Substitutions in a minibinder against coral ABHD14A

A loop histidine, with a ring suited to both hydrogen bonding and packing, lay among the mixed polar and nonpolar residues of the site on the target, protein ABHD14A from Scleractinia (stony corals). All structures and outcomes described here came from computation, with nothing measured by experiment.

Target sequence: MSSALLVPLAAKPADHMKRGRLSSFRINWRVTIGIFLAFTVVSVYYLSTPSAMASRGYLEWEGNDNGIFYREDAPANGGRFTVIFLHGQAFSSQTWDDLGTLKFLSSHDYRVVAVDLPGFVKSKDAEQPRTSEGRSVFLKKFIEKLKIDRPVLVSPSMSGSYSLPFIFQGDQGKHLRGYVPVAPVGTDKYEESDYKSLQLPTLIFYGENDSTLGASSLRRLRNIPDSVIHMMKDAGHACYMANPEEFHEKLLSFLNKL

Starting binder sequence: MKRDRRRMRKIIKEMDRLDPRLHKLMEKMDRLYERLEELKDDPDNPSERDRLRAEIEKVKAEKLRIRKELYNLEKRFRRLRRRARRQ

Computed backbone of the complex, before any changes:
């Protein structure tokens, strides 16, 4: 019989007492409580911090984890419905945040989502769709991935190349609650009869001094039966930049009627 | 305060000058791609397809130049607006 009892004697209370004093409930218990409290504090900070940062996100897009960037703001109850903000060539989702548009609408019971379109700013690594069909598919996938139900789509300038094919070529107009074109490009690609057949509440913005895209887009858009026209006085092409308060008030009035 | 507002108005005016040019180029690009697609299955005119591709690259280059200028203007506008809001 090996002197295994000397080994158990080495494992006796004396060895345990030396190790036990170091491994006593005092050490493990206090460390365990400290770790739990530390995790609780860190969890509270992460919940607070992620909720502030959760107002921004990336959609994985075609295998890119940081593919499509968007900003979001919503009231605690989720809002009446979602308003999606697109942007013109010189702008981004940041523009709407900087104008106070996102907070203004979320404080009036709307969920707002502002996207950086493919190839722009924080979505710069996403490939721009080359065709109107591809741009329509982009909007459809974006809306589906965010699980947005019948949004209002705010579409200034360049983003008409996304919204108009989405509405007409993708036949997705019936899946919108409303449309807010702001001097959009591409209105001439569709026939007057296409606009006349559209059953979509529409608020048309343009600047008084926008004699090119403002005037040309209005010519087709005004054929939409359920449309309201608002000219922004003393404003150019980016009319919402010239007078954000007026833009916000008219947009809110339109949304409230929907 | 007054200087920042004047600078912001000047930036908006310059963007309003550049933006229509960029939109014309976007419309031209769409027409060129549509025309190229129409000729995709037509073997009778390969030199026209080559001409369209060359024109597309030319328009792309000009778009990128104006877009970069617009992006820089918008960036400057955002900085000035943030400053003005801080009061």
């Amino acid at each position: 019989m090996s002197s295994a009892l000397l080994v158990p004697l080495a494992a006796k209370p004396a060895d345990h007492m030396k190790r036990g004093r170091l491994s006593s409930f005092r050490i493990n218990w206090r460390v365990t409580i400290g770790i739990f409290l530390a995790f609780t504090v860190v969890s509270v900070y992460y919940l607070s911090t992620p909720s502030a940062m959760a107002s921004r996100g990336y959609l994985e897009w075609e295998g890119n984890d940081n593919g499509i960037f968007y900003r979001e703001d919503a009231p605690a109850n989720g809002g009446r419905f979602t308003v999606i903000f697109l942007h013109g060539q010189a702008f981004s989702s940041q523009t709407w945040d900087d104008l106070g548009t996102l907070k203004f609408l979320s404080s009036h019971d709307y969920r707002v989502v502002a996207v950086d379109l493919p190839g722009f700013v924080k979505s710069k690594d996403a490939e721009q769709p080359r065709t109107s069909e591809g741009r329509s598919v982009f909007l459809k996938k974006f809306i589906e991935k965010l699980k947005i139900d019948r949004p209002v789509l705010v579409s200034p300038s360049m983003s008409g190349s996304y919204s108009l094919p989405f509405i007409f070529q993708g036949d997705q107009g019936k899946h919108l609650r409303g449309y807010v074109p702001v001097a959009p490009v591409g209105t001439d690609k569709y026939e007057e009869s296409d606009y006349k057949s559209l059953q979509l509440p529409t608020l048309i913005f343009y600047g008084e001094n926008d004699s090119t895209l403002g005037a040309s887009s209005l010519r087709r858009l005004r054929n939409i039966p359920d449309s309201v026209i608002h000219m922004m006085k003393d404003a150019g092409h980016a009319c919402y930049m010239a007078n954000p308060e007026e833009f916000h008030e008219k947009l809110l009035s339109f949304l409230n009627k929907l | 305060m007054k200087r920042d507002r004047r600078r912001m108005r000047k930036i908006i005016k310059e963007m309003d000058r550049l933006d229509p040019r960029l939109h014309k180029l976007m419309e031209k690009m769409d027409r060129l791609y549509e025309r190229l697609e129409e000729l995709k299955d037509d073997p009778d005119n390969p030199s026209e397809r080559d001409r369209l591709r060359a024109e597309i690259e030319k328009v792309k280059a000009e778009k990128l130049r104006i877009r970069k200028e617009l992006y820089n203007l918008e960036k400057r506008f955002r900085r000035l607006r943030r400053r003005a809001r801080r009061q």

The 87-residue binder met the target with two helices. On helix 1, Asp19 hydrogen-bonded to that histidine, target His237, while His23 and Met26 lay against target Val185, Leu213 and Met158. Helix 2 ran past target Gln89, Phe91, Asp98 and Met241. Every residue numbered above 87 in what follows belongs to the target. Each variant was built on, and compared with, the best design up to that point, called the baseline.

1. Per the model, Tyr33Phe probably did not alter affinity for the target. This helix 1 residue rested against target Arg130 with or without its hydroxyl group, which suggested that the ring alone was enough for the contact. Tyr33 stayed in the baseline.

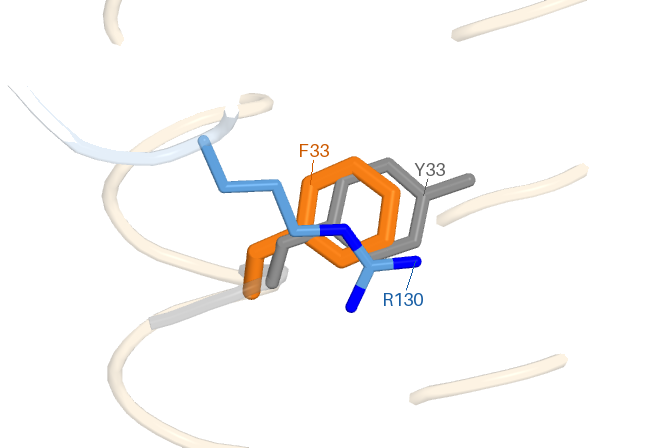
Tyr33Phe beside target Arg130, with the old binder laid onto the new pose, the old side chain in gray, the new one in orange and the target in blue. Here and below, any dashes link polar atoms that lie close in one sampled model; the description keeps to bonds found in a majority of the models.

2. My read on the prediction for His23Leu + Phe77Tyr was a probable gain in affinity. On helix 1, His23 had lain against target Val185 and Leu213, whereas Leu23 leaned on His237. On helix 2, Tyr77 preserved the ring's contact with target Met241 and added a hydrogen bond to its backbone. A nonpolar side chain in largely nonpolar surroundings may have helped, as may the new hydroxyl, but their effects were not separated. Both were carried forward.

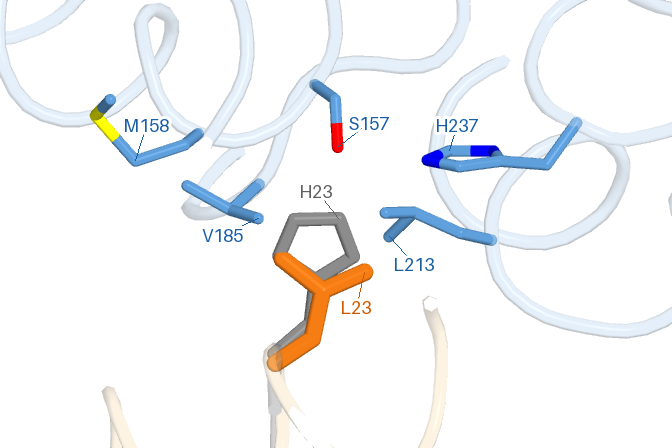
His23Leu among target Ser157, Met158, Val185, Leu213 and His237.

3. With Pro20Tyr in place, predicted binding rose sharply. The proline on helix 1 had made no lasting contact. Tyrosine settled against target Thr212, Leu213 and His237, and hydrogen-bonded to Asp210, His237 and the Leu213 backbone. Nearby, binder Asp19 shifted its packing from His237 to Ala90. The gain likely came from filling unused space with a ring whose hydroxyl could reach polar partners, and removing a proline may also have steadied the helix. This variant became the baseline.

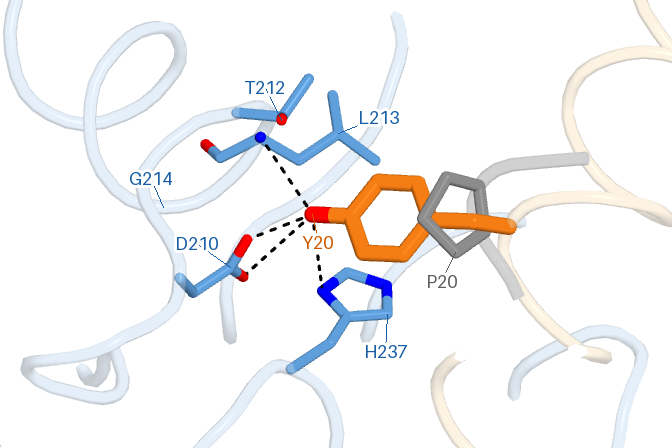
Pro20Tyr with target Asp210, Thr212, Leu213, Gly214 and His237.

4. Per the model, Asp16Tyr probably lowered affinity by a large margin. In the baseline, this helix 1 aspartate touched target His237 and hydrogen-bonded to the backbone of His237 and Ala238. Tyrosine made its contacts with Gly236 and Ala238, while binder Tyr20 lost its hold on Thr212 and Leu213. A small carboxylate suits backbone NH groups, and the bulky replacement seemed to disturb both that fit and the tyrosine one turn along. It was not kept.

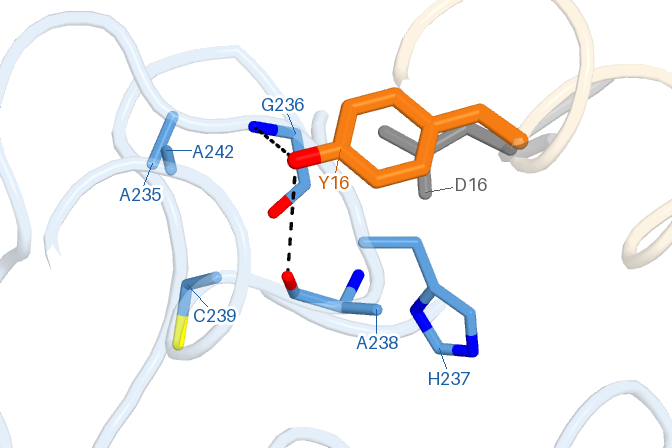
Asp16Tyr near target Gly236, His237, Ala238 and Ala242.

5. I read the prediction for Tyr77Met + Arg78Tyr as probably no real difference. Both helix 2 positions stayed in contact with the target, Met77 with Met241 and Tyr78 with Asp98. However, position 77 gave up its backbone hydrogen bond and its contact with Leu99, and position 78 its salt bridge to Asp98. New contacts from binder Ile12 to Ala242 and from binder Arg81 to the Met241 backbone may have compensated. The baseline was unchanged.

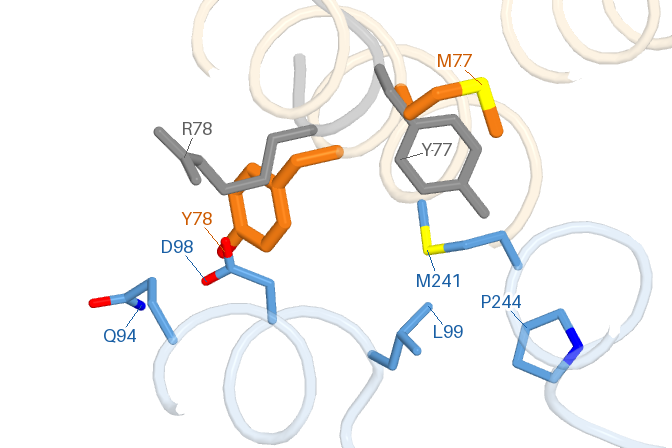
Tyr77Met + Arg78Tyr with target Gln94, Asp98, Leu99, Met241 and Pro244.

6. With Leu22Val + Leu23Phe + Arg78Gln in place, modelled binding fell steeply. On helix 1, Val22 still touched target Gln89 but lacked the backbone hydrogen bond to it, and Phe23 lay against Val185 and Gly186 where leucine had met Met158. On helix 2, Gln78 traded the Asp98 salt bridge for contact with Met241. Binder Asp16 and Tyr20 also lost hydrogen bonds to Ala238 and Asp210, respectively. The larger ring may have nudged helix 1 out of position, though no single substitution could be blamed. None was retained.

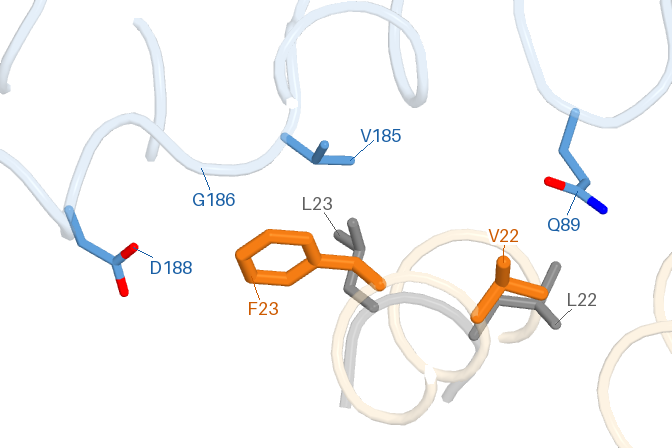
Leu22Val + Leu23Phe near target Gln89, Val185, Gly186 and Asp188, with the old binder laid onto the new pose.

7. According to the model, Tyr20Trp + Leu23Val + Tyr33Glu probably lowered affinity greatly. All three sat on helix 1. Trp20 retained only the contact with target Thr212 and made none of the tyrosine's hydrogen bonds. Val23 touched Val185 and Leu213 in place of Met158, and Glu33 replaced packing against Arg130 with a salt bridge. The vanished network around position 20 was the likeliest cause, although this variant did not isolate it. The baseline stood.

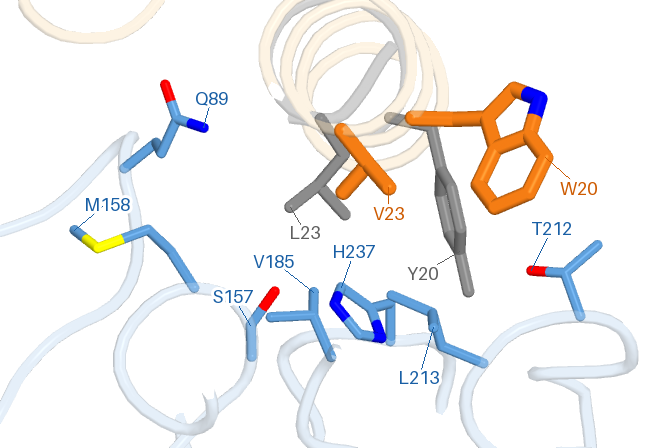
Tyr20Trp + Leu23Val among target Met158, Val185, Thr212, Leu213 and His237.

8. My read on Ile12Leu + Met26Arg + Leu70Phe was a probable gain in computed affinity. Each position held its old target partner and reached further: on helix 1, Leu12 added Ala242 to Met241 and Arg26 added Gln89 to Met158, while on helix 2, Phe70 added Phe91 to Ala90. The broader packing apparently outweighed placing Arg26 near the positive charge of target Arg135, as well as the loss of hydrogen bonds from binder Leu22 to Gln89 and binder Glu74 to Thr95. The three entered the baseline together, with their individual shares unknown.

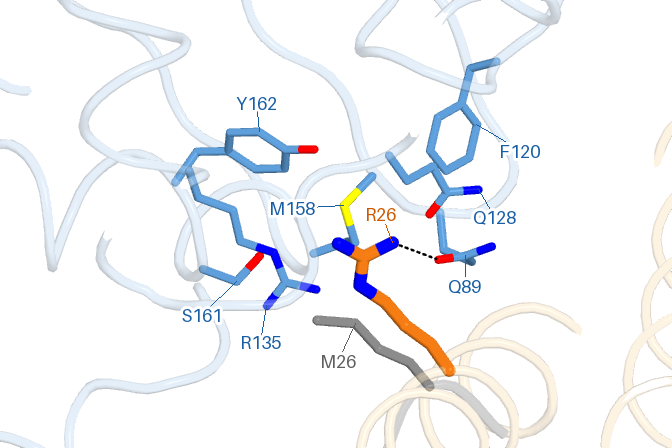
Met26Arg with target Gln89, Phe120, Arg135, Met158 and neighboring residues.

9. With Asp19Thr in place, predicted binding stayed level. By this stage the helix 1 aspartate only grazed target Gln89, Ala90, Phe91 and His237, and threonine brushed the last three just as lightly. The negative charge seemed to contribute little here. Asp19 remained.

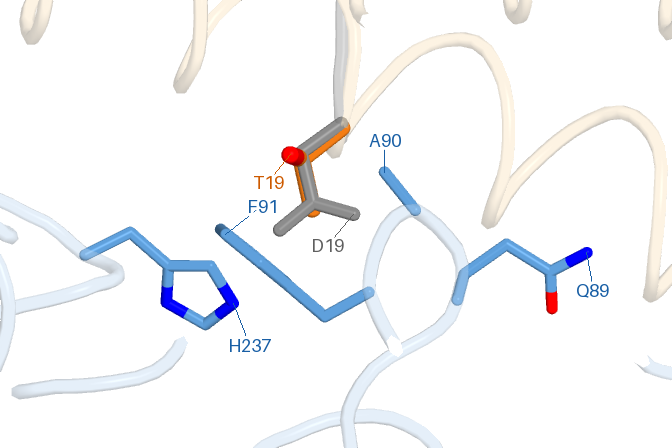
Asp19Thr near target Gln89, Ala90, Phe91 and His237.

10. Per the model, Arg49Lys + Lys63Tyr + Arg67Gln probably left affinity unaltered. Of these helix 2 positions, 49 had no stable target contact with either residue. Tyr63 packed against and hydrogen-bonded to target Gln89, which lysine had hardly reached. Gln67, meanwhile, lost the arginine's hydrogen bond to the Gln89 backbone and its contact with Phe120. The gain and loss may have cancelled, and the set was not adopted.

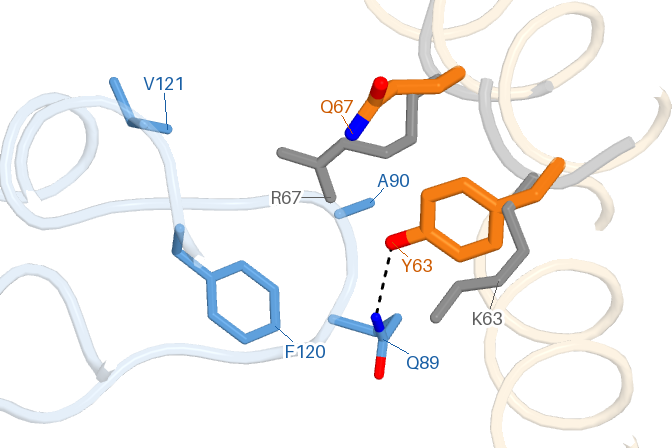
Lys63Tyr + Arg67Gln with target Gln89, Ala90, Phe120 and Val121.

11. For Arg17Lys, my read was probably no real difference in predicted affinity. Neither side chain engaged the target from this spot on helix 1, and the positive charge was conserved. Binder Leu23 picked up a contact with target Gln89 without evident benefit. The baseline kept Arg17.

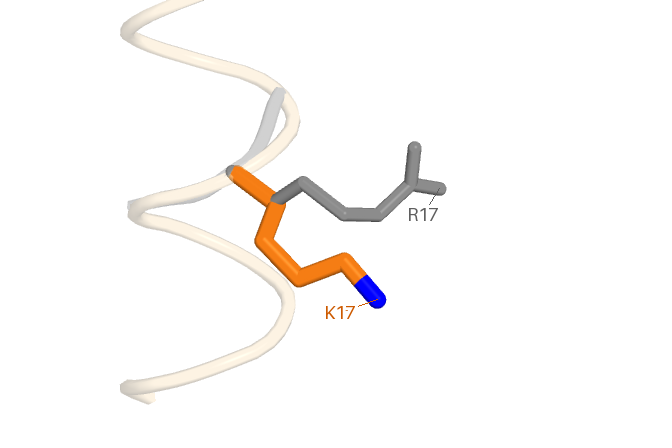
Arg17Lys, with no target residue close enough to be drawn.

12. With Arg26Leu + Tyr33His + Glu74Thr in place, computed binding fell. On helix 1, Leu26 held on to target Met158 but no longer reached Gln89, and His33 lay against Arg130 as tyrosine had. On helix 2, Thr74 removed a negative charge near target Asp98 but found no partner of its own. Relieving the like-charge pairings at 26 and 74 thus brought no net benefit. The shorter reach at 26 was one plausible cost, though the other substitutions could have contributed. All were dropped.

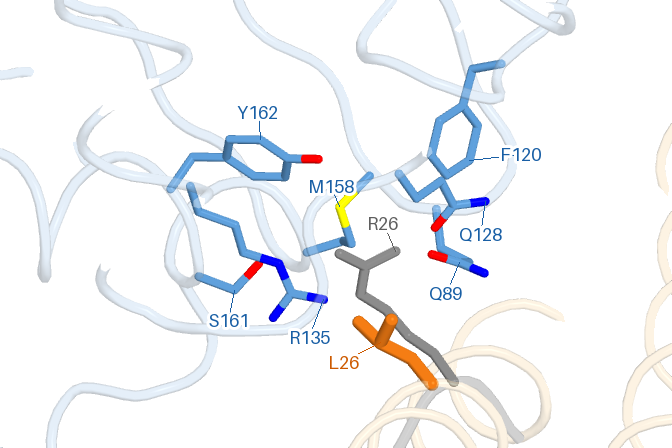
Arg26Leu with target Gln89, Phe120, Arg135, Met158 and neighboring residues.

13. Per the model, Asn72Ala probably did not change affinity. This helix 2 position formed no persistent contact before or after. Binder Leu23 lost its contact with target Val185, apparently at little cost. Asn72 was left in place.

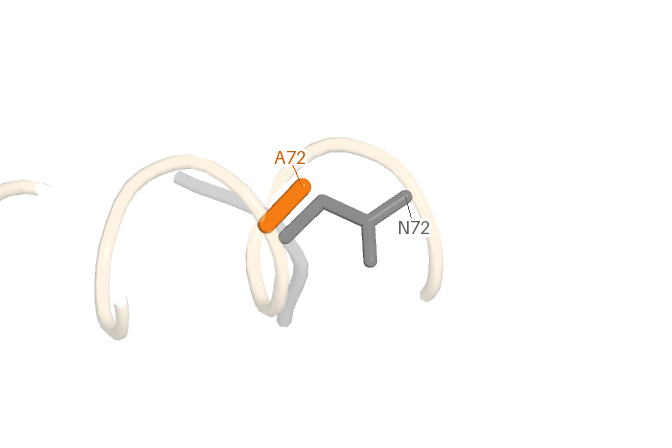
Asn72Ala, with no target residue near enough to show.

14. I read Asp16Ala + Leu23Ala as a probable large loss in predicted affinity. Both substitutions cut helix 1 side chains back to a methyl group. Ala16 lost the hydrogen bonds to the backbone of target His237 and Ala238, and Ala23 only skimmed the surface where leucine had packed against Met158 and Val185. Binder Tyr20, though unchanged, lost its hydrogen bonds too, which suggested that it relied on its neighbors for positioning. A new hydrogen bond from binder Asp19 to Ser157 did not make up the difference, and the baseline held.

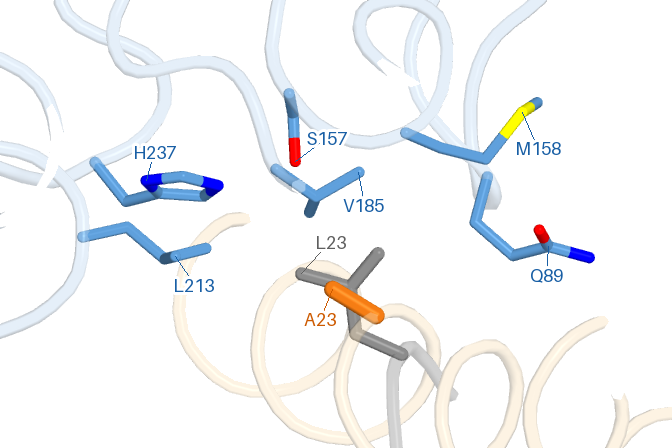
Leu23Ala among target Gln89, Ser157, Met158, Val185, Leu213 and His237.

15. With Asp41Gly in place, modelled binding held steady. The residue sat in a binder loop and had no regular contact with the target in either form, so the lost charge and added flexibility seemed not to matter to the interface. It was not carried forward.

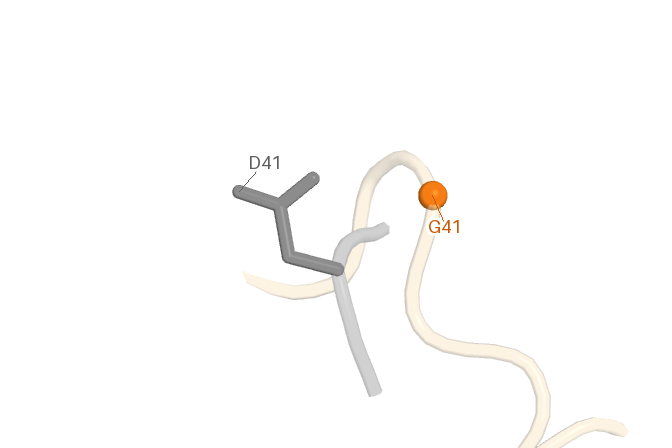
Asp41Gly, with no target residue within drawing distance.

16. By the model's account, Ala84Tyr probably did not alter affinity. Near the end of helix 2, the large ring found no more purchase on the target than alanine had. A salt bridge appeared elsewhere, between binder Arg9 and target Asp234, but brought no evident gain. Ala84 stayed.

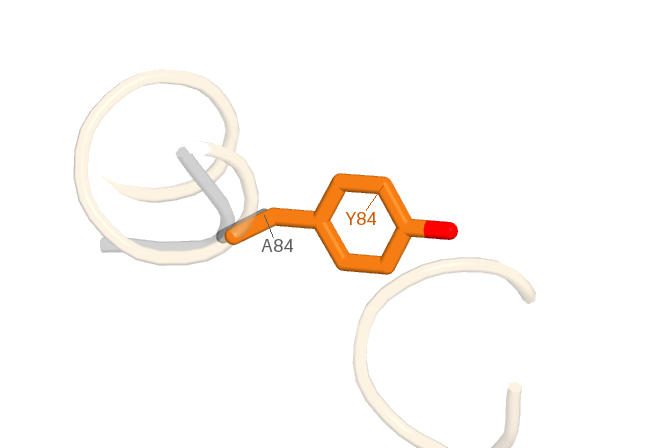
Ala84Tyr, with no target residue close enough to appear.

17. My read on Asp16Ser was a probable loss in modelled affinity. The helix 1 aspartate had packed against target Gly236 and His237 and hydrogen-bonded to the backbone of His237 and Ala238, whereas serine scarcely reached that loop. New contacts from binder Asp19 to Ala90 and binder Leu23 to Gln89 did not compensate. Taken with Asp16Tyr, this suggested that a hydroxyl group was no substitute for a carboxylate at the appropriate distance. Asp16 was retained.

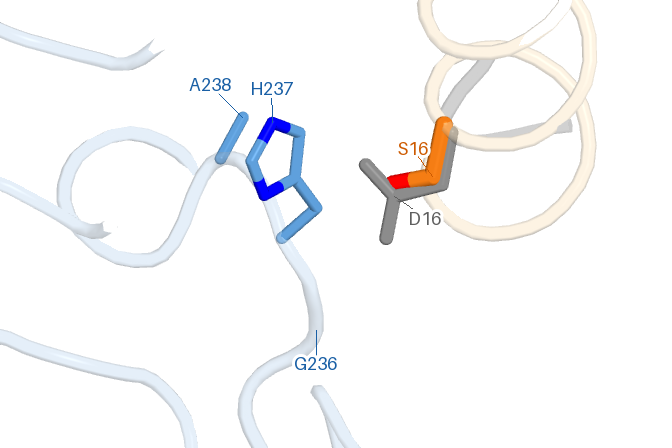
Asp16Ser beside target Gly236, His237 and Ala238.

The best design overall was variant 8, which carried Ile12Leu + Pro20Tyr + His23Leu + Met26Arg + Leu70Phe + Phe77Tyr. It was predicted to bind far better than the starting design, and its interface was modelled with confidence.

Final binder sequence: MKRDRRRMRKILKEMDRLDYRLLKLREKMDRLYERLEELKDDPDNPSERDRLRAEIEKVKAEKLRIRKEFYNLEKRYRRLRRRARRQ

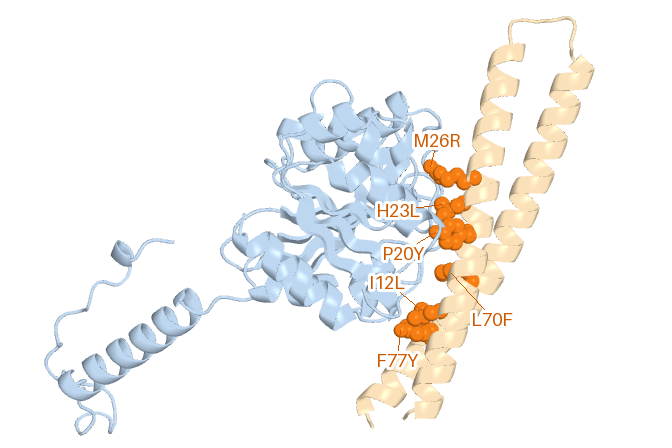
The whole final complex, with the target in pale blue, the binder in pale orange and the side chains that differ from the start as orange spheres.

Above all, the predictions favored a binder that held the region around target His237 from helix 1. That meant tyrosine at position 20, with its ring against Thr212, Leu213 and His237 and hydrogen bonds to Asp210, His237 and the Leu213 backbone. It also meant aspartate at 16, bonded to the backbone of His237 and Ala238. Single substitutions supported both choices. Position 23 appeared to suit a medium-sized nonpolar side chain, leucine, near Met158 and Val185, although every alternative there came with other changes.

Around this core, the predictions favored broader packing, on the evidence of grouped substitutions: Leu12 against target Met241 and Ala242, a long Arg26 spanning Gln89 and Met158, an aromatic Phe70 against Ala90 and Phe91, and Tyr77 on Met241. Salt bridges joined binder Asp30 to Arg130 and Arg135, Arg78 to Asp98, and Arg81 to Glu245, but none was tested alone.

The predictions argued against shrinking or enlarging Asp16, and against combinations that put tryptophan at 20 or phenylalanine, valine or alanine at 23. Every large predicted loss came with damage to the contacts of Tyr20, even when that residue was itself unchanged. The substitutions tried at 17, 41, 72 and 84, outside the interface, offered nothing.